Mutations at the interface of a nanobody and a YceI-like protein

The target was a lipid/polyisoprenoid-binding YceI-like domain-containing protein: MTVRKLTLMAGIVSGMGLSLGHANPAAAQAYKVDTVHSATVFRVKHMNTSYTYGRFNDITGQFALDEKDAKNSHLDIVVKTESIDTANANRDKHLKGTDFFNAVQYPTISFKSKSVTKSGADTFKVHGDLTLHGVTNPLALTVTRTGAGKDMKGKPVAGFETEFAIKRSDYKMNKMLEGIGDDVKIIVSVEGGQ

The starting binder was a nanobody (VHH): QLQLQESGPGLVKPSETLSLTCTVSGGSISGIFVKWGWIRQPPGKGLEWIGDIYDNGSTNYNPSLENRVTISVDTSKNQFSLKLSSVTAADTAVYYCARIQFSGFLEPLKEVRGQGTLVTVSS

The predicted pose of the binder on its target:
């Protein structure tokens, strides 16, 4: 019942035109996440015995990883909660319900970077906010650039991967903690294009 | 054998609070993959989920009722309860308590429901 089209406004401080058109345009070049060639995978322990794996099939957003000046980098990634897929329809229904993700009320999971520094030849430290289940917490990621190239039309493509863990209780997802683990390991692999 | 028994007043005046208790016998209210629910059926209509609670006090409520509903649990008495405030004639229904057991993440394996108790909201 929520609303709404809360759209990003492109709200611009318009008019000025002037700006310095030669600021860092390469750093501002964003890649759009390619949902078909990207993945969000998670695992959680079941009955303190085995891991249950799943994924979210709908990942979108944009990113830039600037090798020369990491401070110009950003990641803005969105996952649709309804796209959860553990290869079991009844489990997915339960996970989308009020005991877990509550996808009707919280339709997205999102990460928005605040700062990026380079930490190795192909690695970046990214600090930002993860919003999950309506709760926003700071999160620090190590992001690895996995490749770059051109698509079939000659347009640039780039990829990255990150692996991290959360405690689902930090996002107020507290149901069944004695039978379903608190620690969730997450791997995100993204390909994006221009 | 596990049994659930609803108890409470059968008649409640408009604007007052409906209060029911479910007593669990033949089994413990505590459990890892078990939650305890309240459901109602207004006359001539289908079942409506009100809310549920885990033994640690964690609840889920029907969004249409959540401003008026409180569910609580008392594990020492093996009971859980429903309070629904500011009632109107639309809250007249048969009220059931239920035990819902899951197989881990999977769908409910089994639901055990009480016999139900009619609550009438009337002057």
């Amino acid at each position: 019942m929520t609303v709404r089209k809360l759209t990003l406004m492109a709200g611009i401080v318009s008019g000025m035109g002037l700006s310095l058109g030669h600021a860092n345009p390469a750093a501002a070049q964003a890649y759009k996440v390619d949902t078909v060639h990207s993945a969000t995978v998670f695992r959680v322990k079941h009955m303190n015995t085995s891991y249950t794996y799943g994924r979210f099939n709908d990942i979108t957003g944009q990113f830039a990883l600037d090798e020369k000046d990491a401070k110009n980098s950003h990641l803005d990634i969105v996952v649709k909660t309804e796209s959860i897929d553990t290869a079991n329809a009844n489990r997915d229904k339960h996970l989308k319900g009020t005991d877990f993700f509550n996808a009707v009320q919280y339709p997205t999971i999102s990460f928005k970077s605040k700062s990026v520094t380079k930490s190795g030849a192909d690695t970046f430290k990214v600090h930002g906010d993860l919003t999950l289940h309506g709760v926003t917490n700071p999160l620090a990621l190590t992001v690895t650039r996995t490749g770059a190239g051109k698509d079939m039309k000659g347009k640039p493509v780039a990829g990255f991967e990150t692996e991290f863990a959360i405690k689902r209780s930090d996002y107020k997802m507290n149901k069944m903690l004695e039978g379903i683990g608190d620690d969730v390991k997450i791997i995100v692999s993204v390909e994006g294009g221009q | 054998q596990l049994q659930l028994q609803e108890s409470g007043p059968g008649l409640v005046k408009p604007s007052e609070t409906l209060s029911l208790t479910c007593t669990v016998s033949g089994g413990s209210i505590s459990g890892i993959f078990v939650k305890w629910g309240w459901i109602r059926q207004p006359p001539g209509k289908g079942l409506e989920w009100i809310g549920d609670i885990y033994d640690n006090g964690s609840t889920n409520y029907n969004p249409s009722l959540e401003n008026r509903v409180t569910i609580s649990v008392d594990t020492s008495k093996n009971q859980f309860s429903l309070k629904l405030s500011s009632v109107t004639a639309a809250d007249t229904a048969v009220y059931y308590c239920a035990r819902i057991q899951f197989s881990g993440f999977l769908e409910p394996l089994k639901e055990v429901r009480g016999q139900g108790t009619l609550v009438t909201v009337s002057s």

The site comprised the target's helical residues Asn90, Arg91, His94 and Leu95, the strand residue His46, and loops containing Met47, Asn88, Thr98 to Phe100 and much of Asn174 to Ile180. Initially, the binder's CDR1 lay against Met47 and the Met176 loop and reached Asp99, CDR2 faced Asp99 and Lys175, and CDR3 met the helical residues. Numbering is sequential along each chain and follows no antibody scheme.

All structures and changes in binding were computed by a model that assessed predicted interfaces; none was measured. Each variant was made from the working design, the best up to that point, and compared with it.

1. Asparagine in place of Thr59, in CDR2, was expected to give a weaker binder. Threonine had only grazed the target's Lys175, and the variant could not be placed reliably on the target. So marginal a contact did not explain the loss, and threonine was kept.

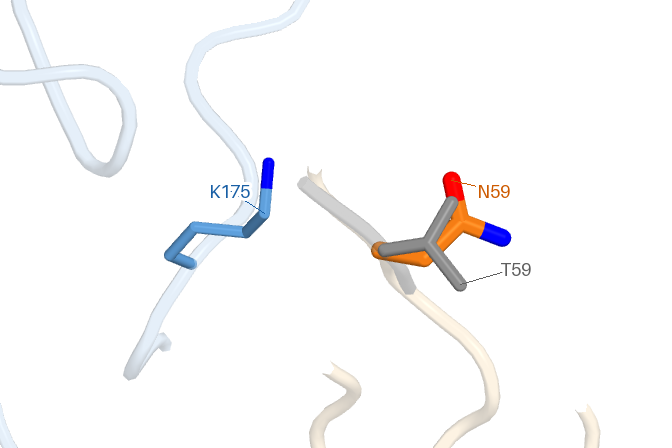
Asparagine in place of Thr59 near target Lys175, with the old side chain gray, the new one orange and the target blue. Dashes in these pictures mark polar contacts in a single prediction; only those that persist from model to model count as bonds in the text.

2. Methionine in place of Leu106, in CDR3, left predicted binding about the same. Leucine had rested against the target's Arg91. Methionine kept that contact, reached Asn88 and formed a backbone hydrogen bond to His94, but these additions brought no evident benefit and the mutation was set aside.

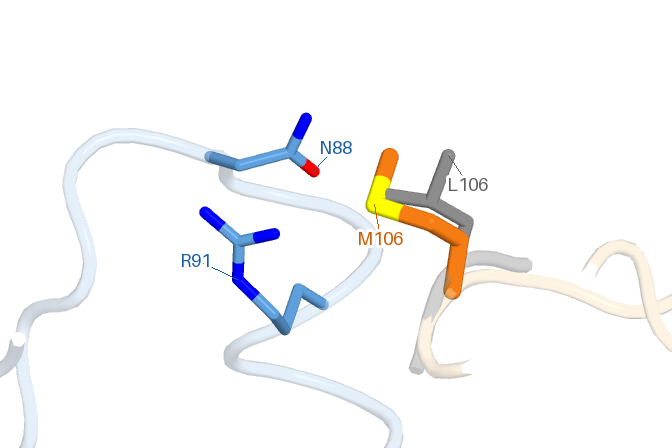
Methionine in place of Leu106, with target Asn88 and Arg91.

3. With asparagine in place of Phe105, in CDR3, the variant was expected to be a much stronger binder. Phenylalanine had lain against the target's Val44, Thr52, Arg91, Leu95, Phe100 and Ile180, with a backbone hydrogen bond to His94, whereas asparagine only brushed Asn88 and Arg91. Its neighbours gained, however: binder Gly104 formed a backbone hydrogen bond to target His46, and binder Leu106 settled against His94 and Leu95. Removing the ring probably let the loop rearrange and seat leucine in the hydrophobic patch instead. This variant became the working design.

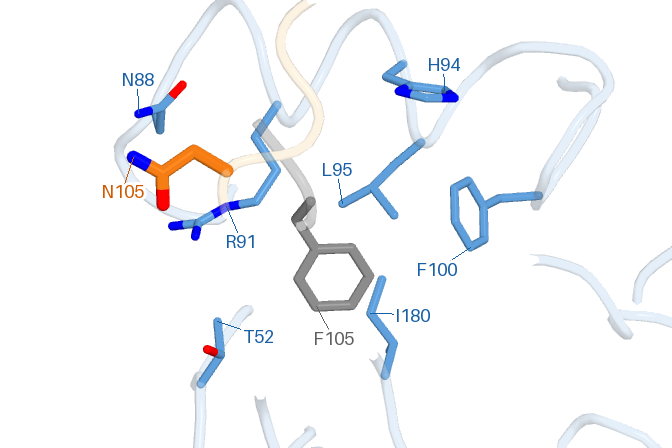
Asparagine in place of Phe105, with target Thr52, Asn88, Arg91, His94, Leu95, Phe100 and Ile180.

4. Tyrosine in place of Phe33, in CDR1, was expected to make a much weaker binder. Both rings contacted the target's Met47, Met176, Gly179 and Ile180. Tyrosine added hydrogen bonds to His46 and the Gly179 backbone, and binder Ile32 gained contact with target Glu178. The contacts alone did not explain the result, although burying a hydroxyl in a largely nonpolar setting may have cost more than the new bonds returned.

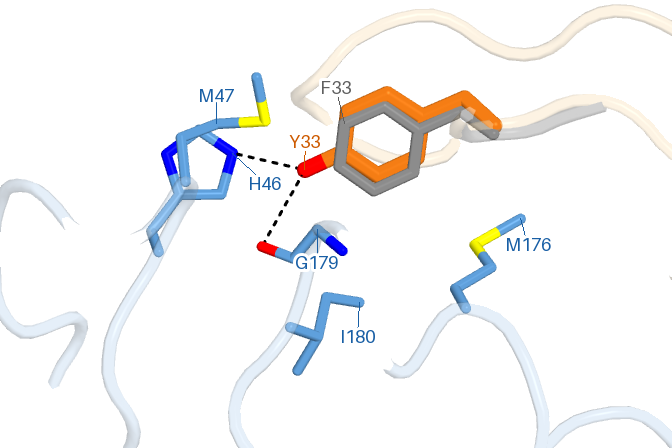
Tyrosine in place of Phe33, with target His46, Met47, Met176, Gly179 and Ile180.

5. The variant with valine in place of Thr59 was expected to bind about as well as the working design, and was not adopted. Both residues hydrogen-bonded to the target's Lys175 through the backbone, so the threonine hydroxyl seemed dispensable. Since valine was tolerated and asparagine had not been, a β-branched side chain may have helped to hold the local conformation.

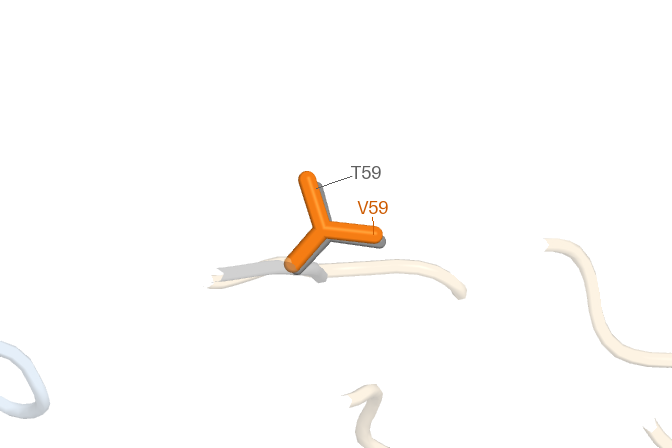
Valine in place of Thr59, with no target residue near enough to be drawn.

6. Histidine in place of Asn60, in CDR2, was expected to yield a much weaker binder. Asparagine had leaned on the target's Thr98 and hydrogen-bonded to Asp99 and Lys175. No dependable arrangement emerged for the variant, perhaps because an imidazole ring could not reproduce the geometry of the small amide.

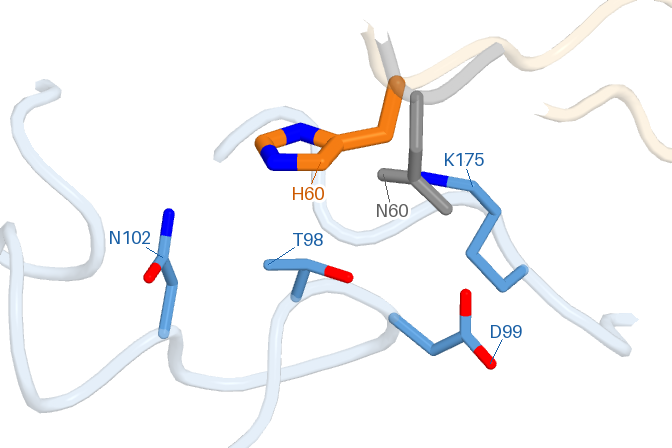
Histidine in place of Asn60, with target Thr98, Asp99, Asn102 and Lys175.

7. With glycine in place of Leu106, a much weaker binder was expected. In the working design, leucine now nestled among the target's Arg91, His94, Leu95, Phe100, Met176 and Ile180, with its backbone bonded to His94. Glycine merely skimmed Asn90 and His94. A new hydrogen bond between the backbones of binder Asn105 and target Arg91 apparently could not make up for the vacated hydrophobic patch.

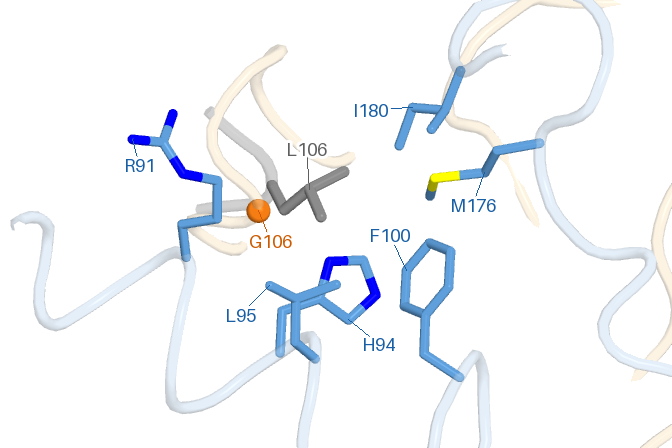
Glycine in place of Leu106, with target Arg91, His94, Leu95, Phe100, Met176 and Ile180.

8. Tyrosine in place of Asn56, in CDR2, was expected to produce a weaker binder. Asparagine had hydrogen-bonded to the backbone of target Asn174; tyrosine instead lay against Lys175 and bonded to the Met176 backbone. Binder Ile32 and Lys35 gained packing with target Glu178 and Asp99, respectively, while binder Leu106 lost touch with Leu95. The larger ring may have shifted the nanobody at the expense of CDR3.

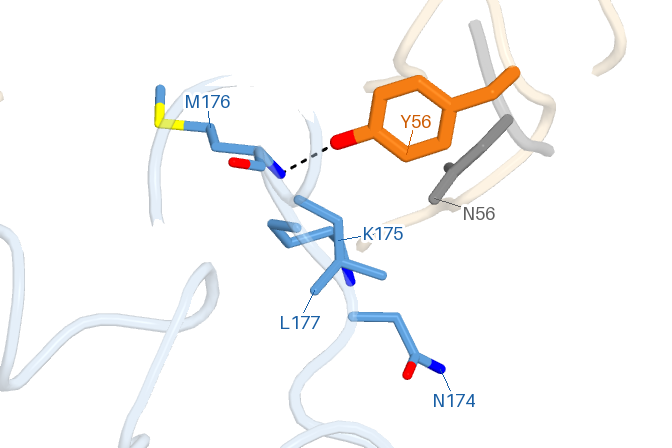
Tyrosine in place of Asn56, with target Asn174, Lys175, Met176 and Leu177.

9. Carrying phenylalanine in place of Leu106, the nanobody was expected to be a much weaker binder. Leucine had fitted between the target's helix and its Phe100, Met176 and Ile180, but the variant's position was uncertain. Hydrophobicity alone seemed insufficient here, and a flat, rigid ring probably suited the space poorly.

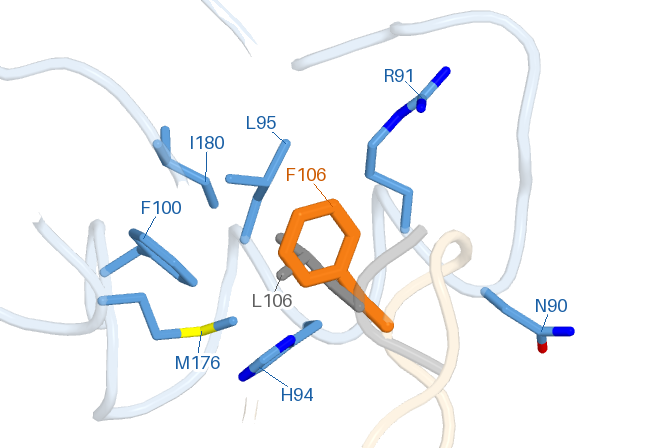
Phenylalanine in place of Leu106, with target Asn90, Arg91, His94, Leu95, Phe100, Met176 and Ile180.

10. For tryptophan in place of Asn60, the prediction was a much weaker binder. The modelled complex was too uncertain to show what replaced the hydrogen bonds to target Asp99 and Lys175. Together with the histidine result, this suggested a polar niche with little room for a ring.

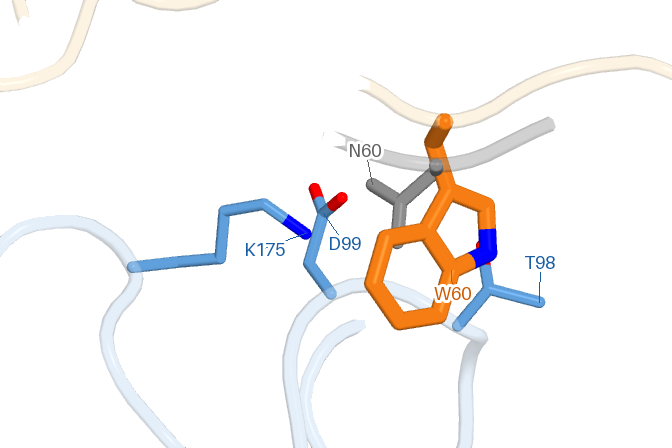
Tryptophan in place of Asn60, with target Thr98, Asp99 and Lys175.

11. Valine in place of Ile32, in CDR1, made no appreciable difference to expected binding. Isoleucine had contacted the target's Met47 in this working design, whereas valine contacted Glu178. The position appeared to tolerate a slightly smaller aliphatic group, but isoleucine was retained.

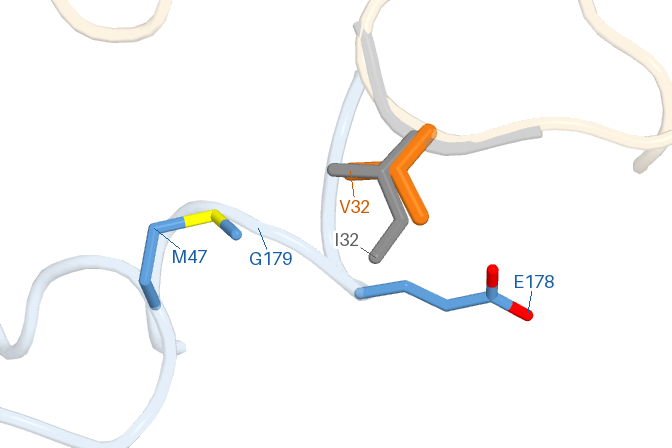
Valine in place of Ile32, with target Met47, Glu178 and Gly179.

12. Asparagine in place of Leu106 was expected to give a much weaker binder. It preserved the contacts with target Arg91 and His94, including the backbone bond, and added a side-chain hydrogen bond to His94. It lost Leu95, Phe100, Met176 and Ile180, however. Because asparagine is close to leucine in shape, nonpolar packing was probably the main contribution of this position.

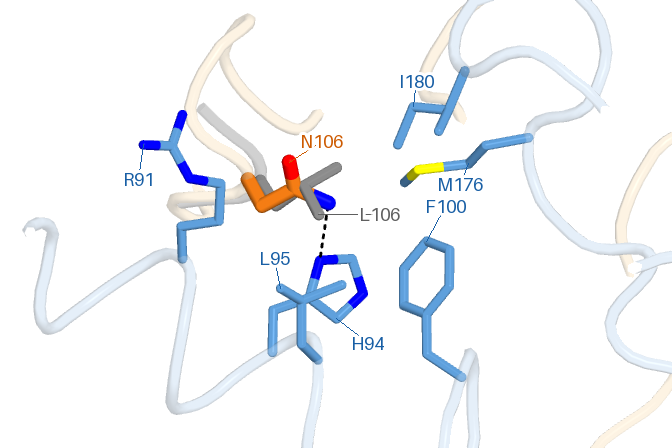
Asparagine in place of Leu106, with target Arg91, His94, Leu95, Phe100, Met176 and Ile180.

13. With valine in place of Asn105, the variant was expected to be a much weaker binder. Asparagine had made only glancing contact with target Asn88 and Arg91, and the variant could not be positioned with confidence. Removing the original phenylalanine was thus not sufficient. The loop may have needed a polar residue here, or a backbone conformation that asparagine adopts more readily than valine.

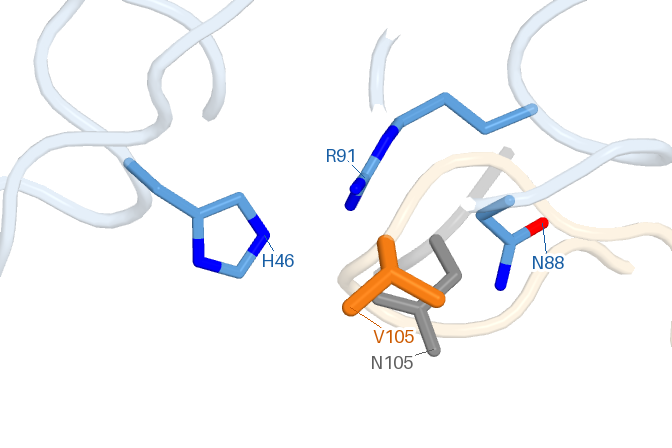
Valine in place of Asn105, with target His46, Asn88 and Arg91.

14. Proline in place of Asn56 was expected to result in a much weaker binder. Proline has no donor for the hydrogen bond that asparagine made to the target's Asn174 backbone, and no trustworthy placement was obtained. Its ring also constrains the main chain and may have distorted CDR2.

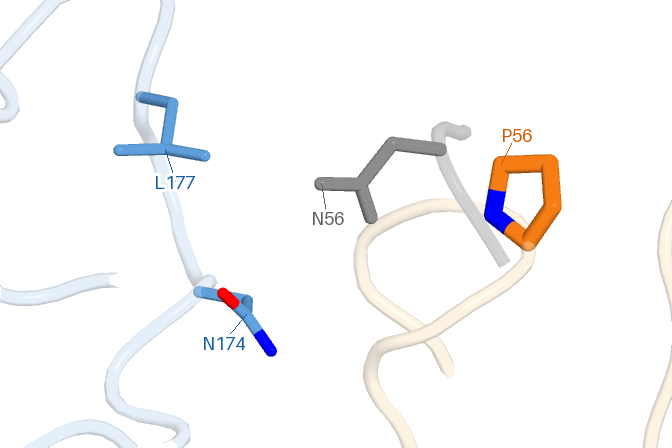
Proline in place of Asn56, superimposed on the earlier design's pose, with target Asn174 and Leu177.

15. Aspartate in place of Gly104, in CDR3, was expected to make a stronger binder. The backbone hydrogen bond to target His46 persisted, and the new side chain rested against that histidine, a plausible partner for a carboxylate. Elsewhere, binder Glu107 gained a hydrogen bond to target Asn88, binder Ile32 and Lys35 packed against Glu178 and Asp99, respectively, and binder Asp55 no longer lay near the like charge of Glu178. The benefit may have been spread across these adjustments. The mutation was carried forward.

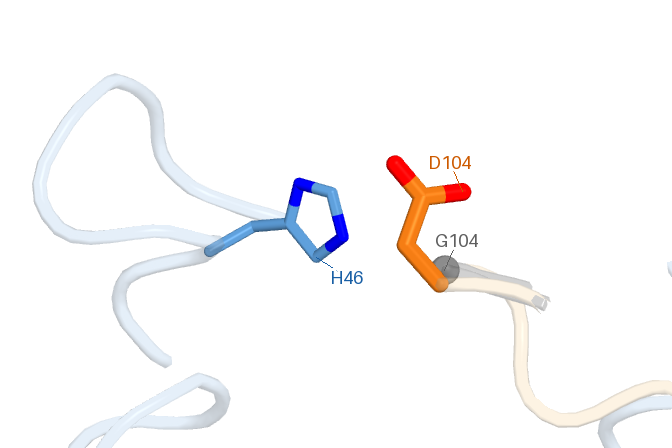
Aspartate in place of Gly104, with target His46.

16. With leucine in place of Ser58, in CDR2, a stronger binder was expected. Serine had touched and hydrogen-bonded to the target's Lys175, whereas leucine lay against both Asn174 and Lys175. The bond from binder Asn56 to the Asn174 backbone also disappeared. Broader packing, perhaps along the aliphatic part of the lysine, seemed to outweigh the lost hydrogen bonds, and this variant became the working design.

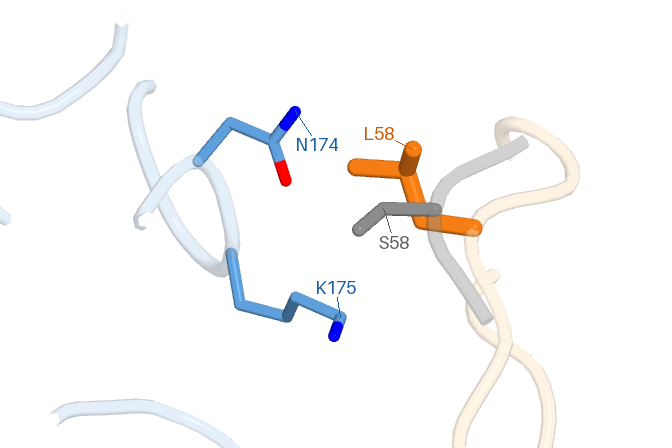
Leucine in place of Ser58, with target Asn174 and Lys175.

17. Histidine in place of Lys35, in CDR1, was expected to yield a much weaker binder. Lysine had packed against the target's Asp99 and formed a salt bridge with it, while the variant had no reliable placement. Histidine, shorter and mostly neutral, probably could neither sustain that bridge nor offset the nearby negative charge of binder Asp52.

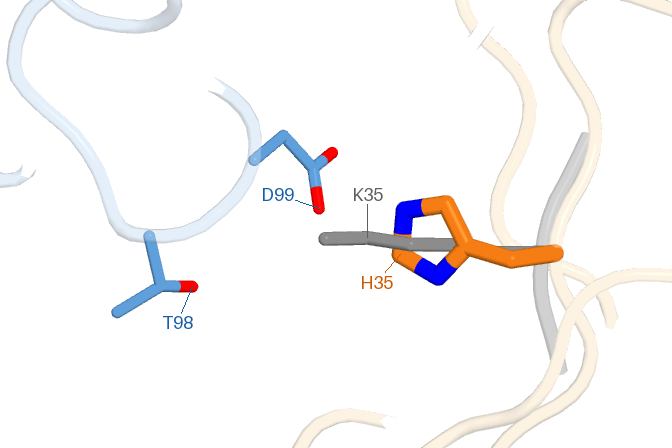
Histidine in place of Lys35, with target Thr98 and Asp99.

18. The variant with tyrosine in place of Leu58 was expected to be a weaker binder. Both side chains lay against target Asn174 and Lys175, so the contacts did not account for the difference. Leucine, which was kept, may simply have matched the surface more closely.

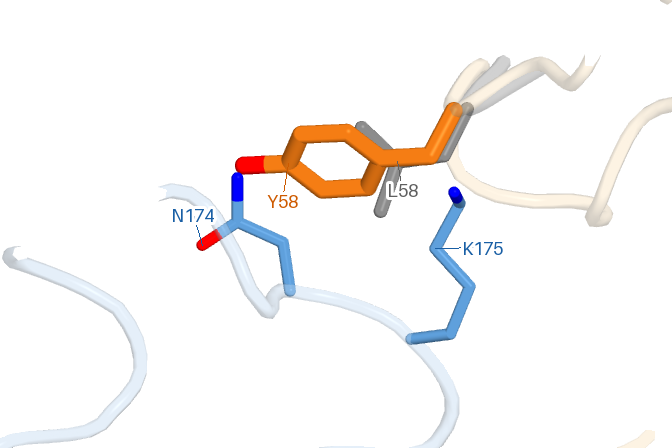
Tyrosine in place of Leu58, with target Asn174 and Lys175.

The best design overall combined leucine in place of Ser58, aspartate in place of Gly104 and asparagine in place of Phe105. Its interface was predicted with confidence, and it was expected to be a much stronger binder than the starting nanobody.

Its sequence was: QLQLQESGPGLVKPSETLSLTCTVSGGSISGIFVKWGWIRQPPGKGLEWIGDIYDNGLTNYNPSLENRVTISVDTSKNQFSLKLSSVTAADTAVYYCARIQFSDNLEPLKEVRGQGTLVTVSS

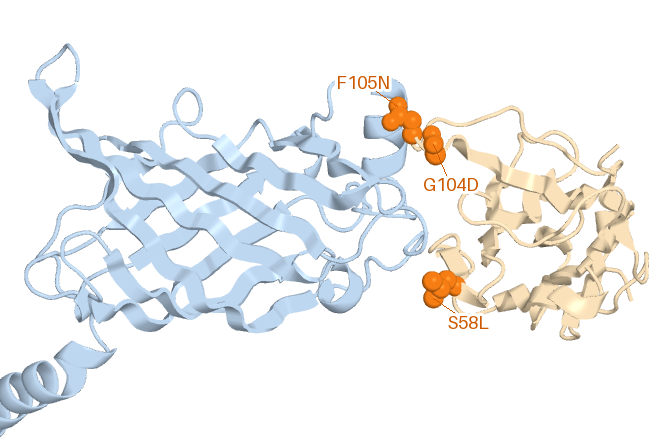
The final complex, with the target pale blue, the binder pale orange and the side chains that differ from the start shown as orange spheres.

In CDR3, the predictions favored leucine at binder position 106, seated against the target's helix, Phe100, Met176 and Ile180. Glycine, asparagine and phenylalanine were all strongly disfavored there, and methionine was neutral but was tried only before position 105 changed. That position did best with asparagine, which hydrogen-bonded to target Arg91 in the final design, and much worse with hydrophobic phenylalanine or valine. Aspartate was preferred to glycine at 104, beside target His46.

Around the target's Asp99 and Lys175, the predictions favored a long, positive side chain at binder position 35, a small amide at 60, leucine at 58 and a β-branched residue at 59. Phenylalanine suited position 33, against target Met47 and Met176, while position 32 accepted isoleucine or valine. Binder Tyr54 and Phe102 also contacted the target but were never varied. The changes to avoid were a hydroxyl on the ring at 33, histidine at 35, rings at 60, tyrosine at 56 or 58, and proline at 56. In the nonpolar parts of this site, well-fitted hydrophobic side chains served predicted binding better than additional hydrogen bonds.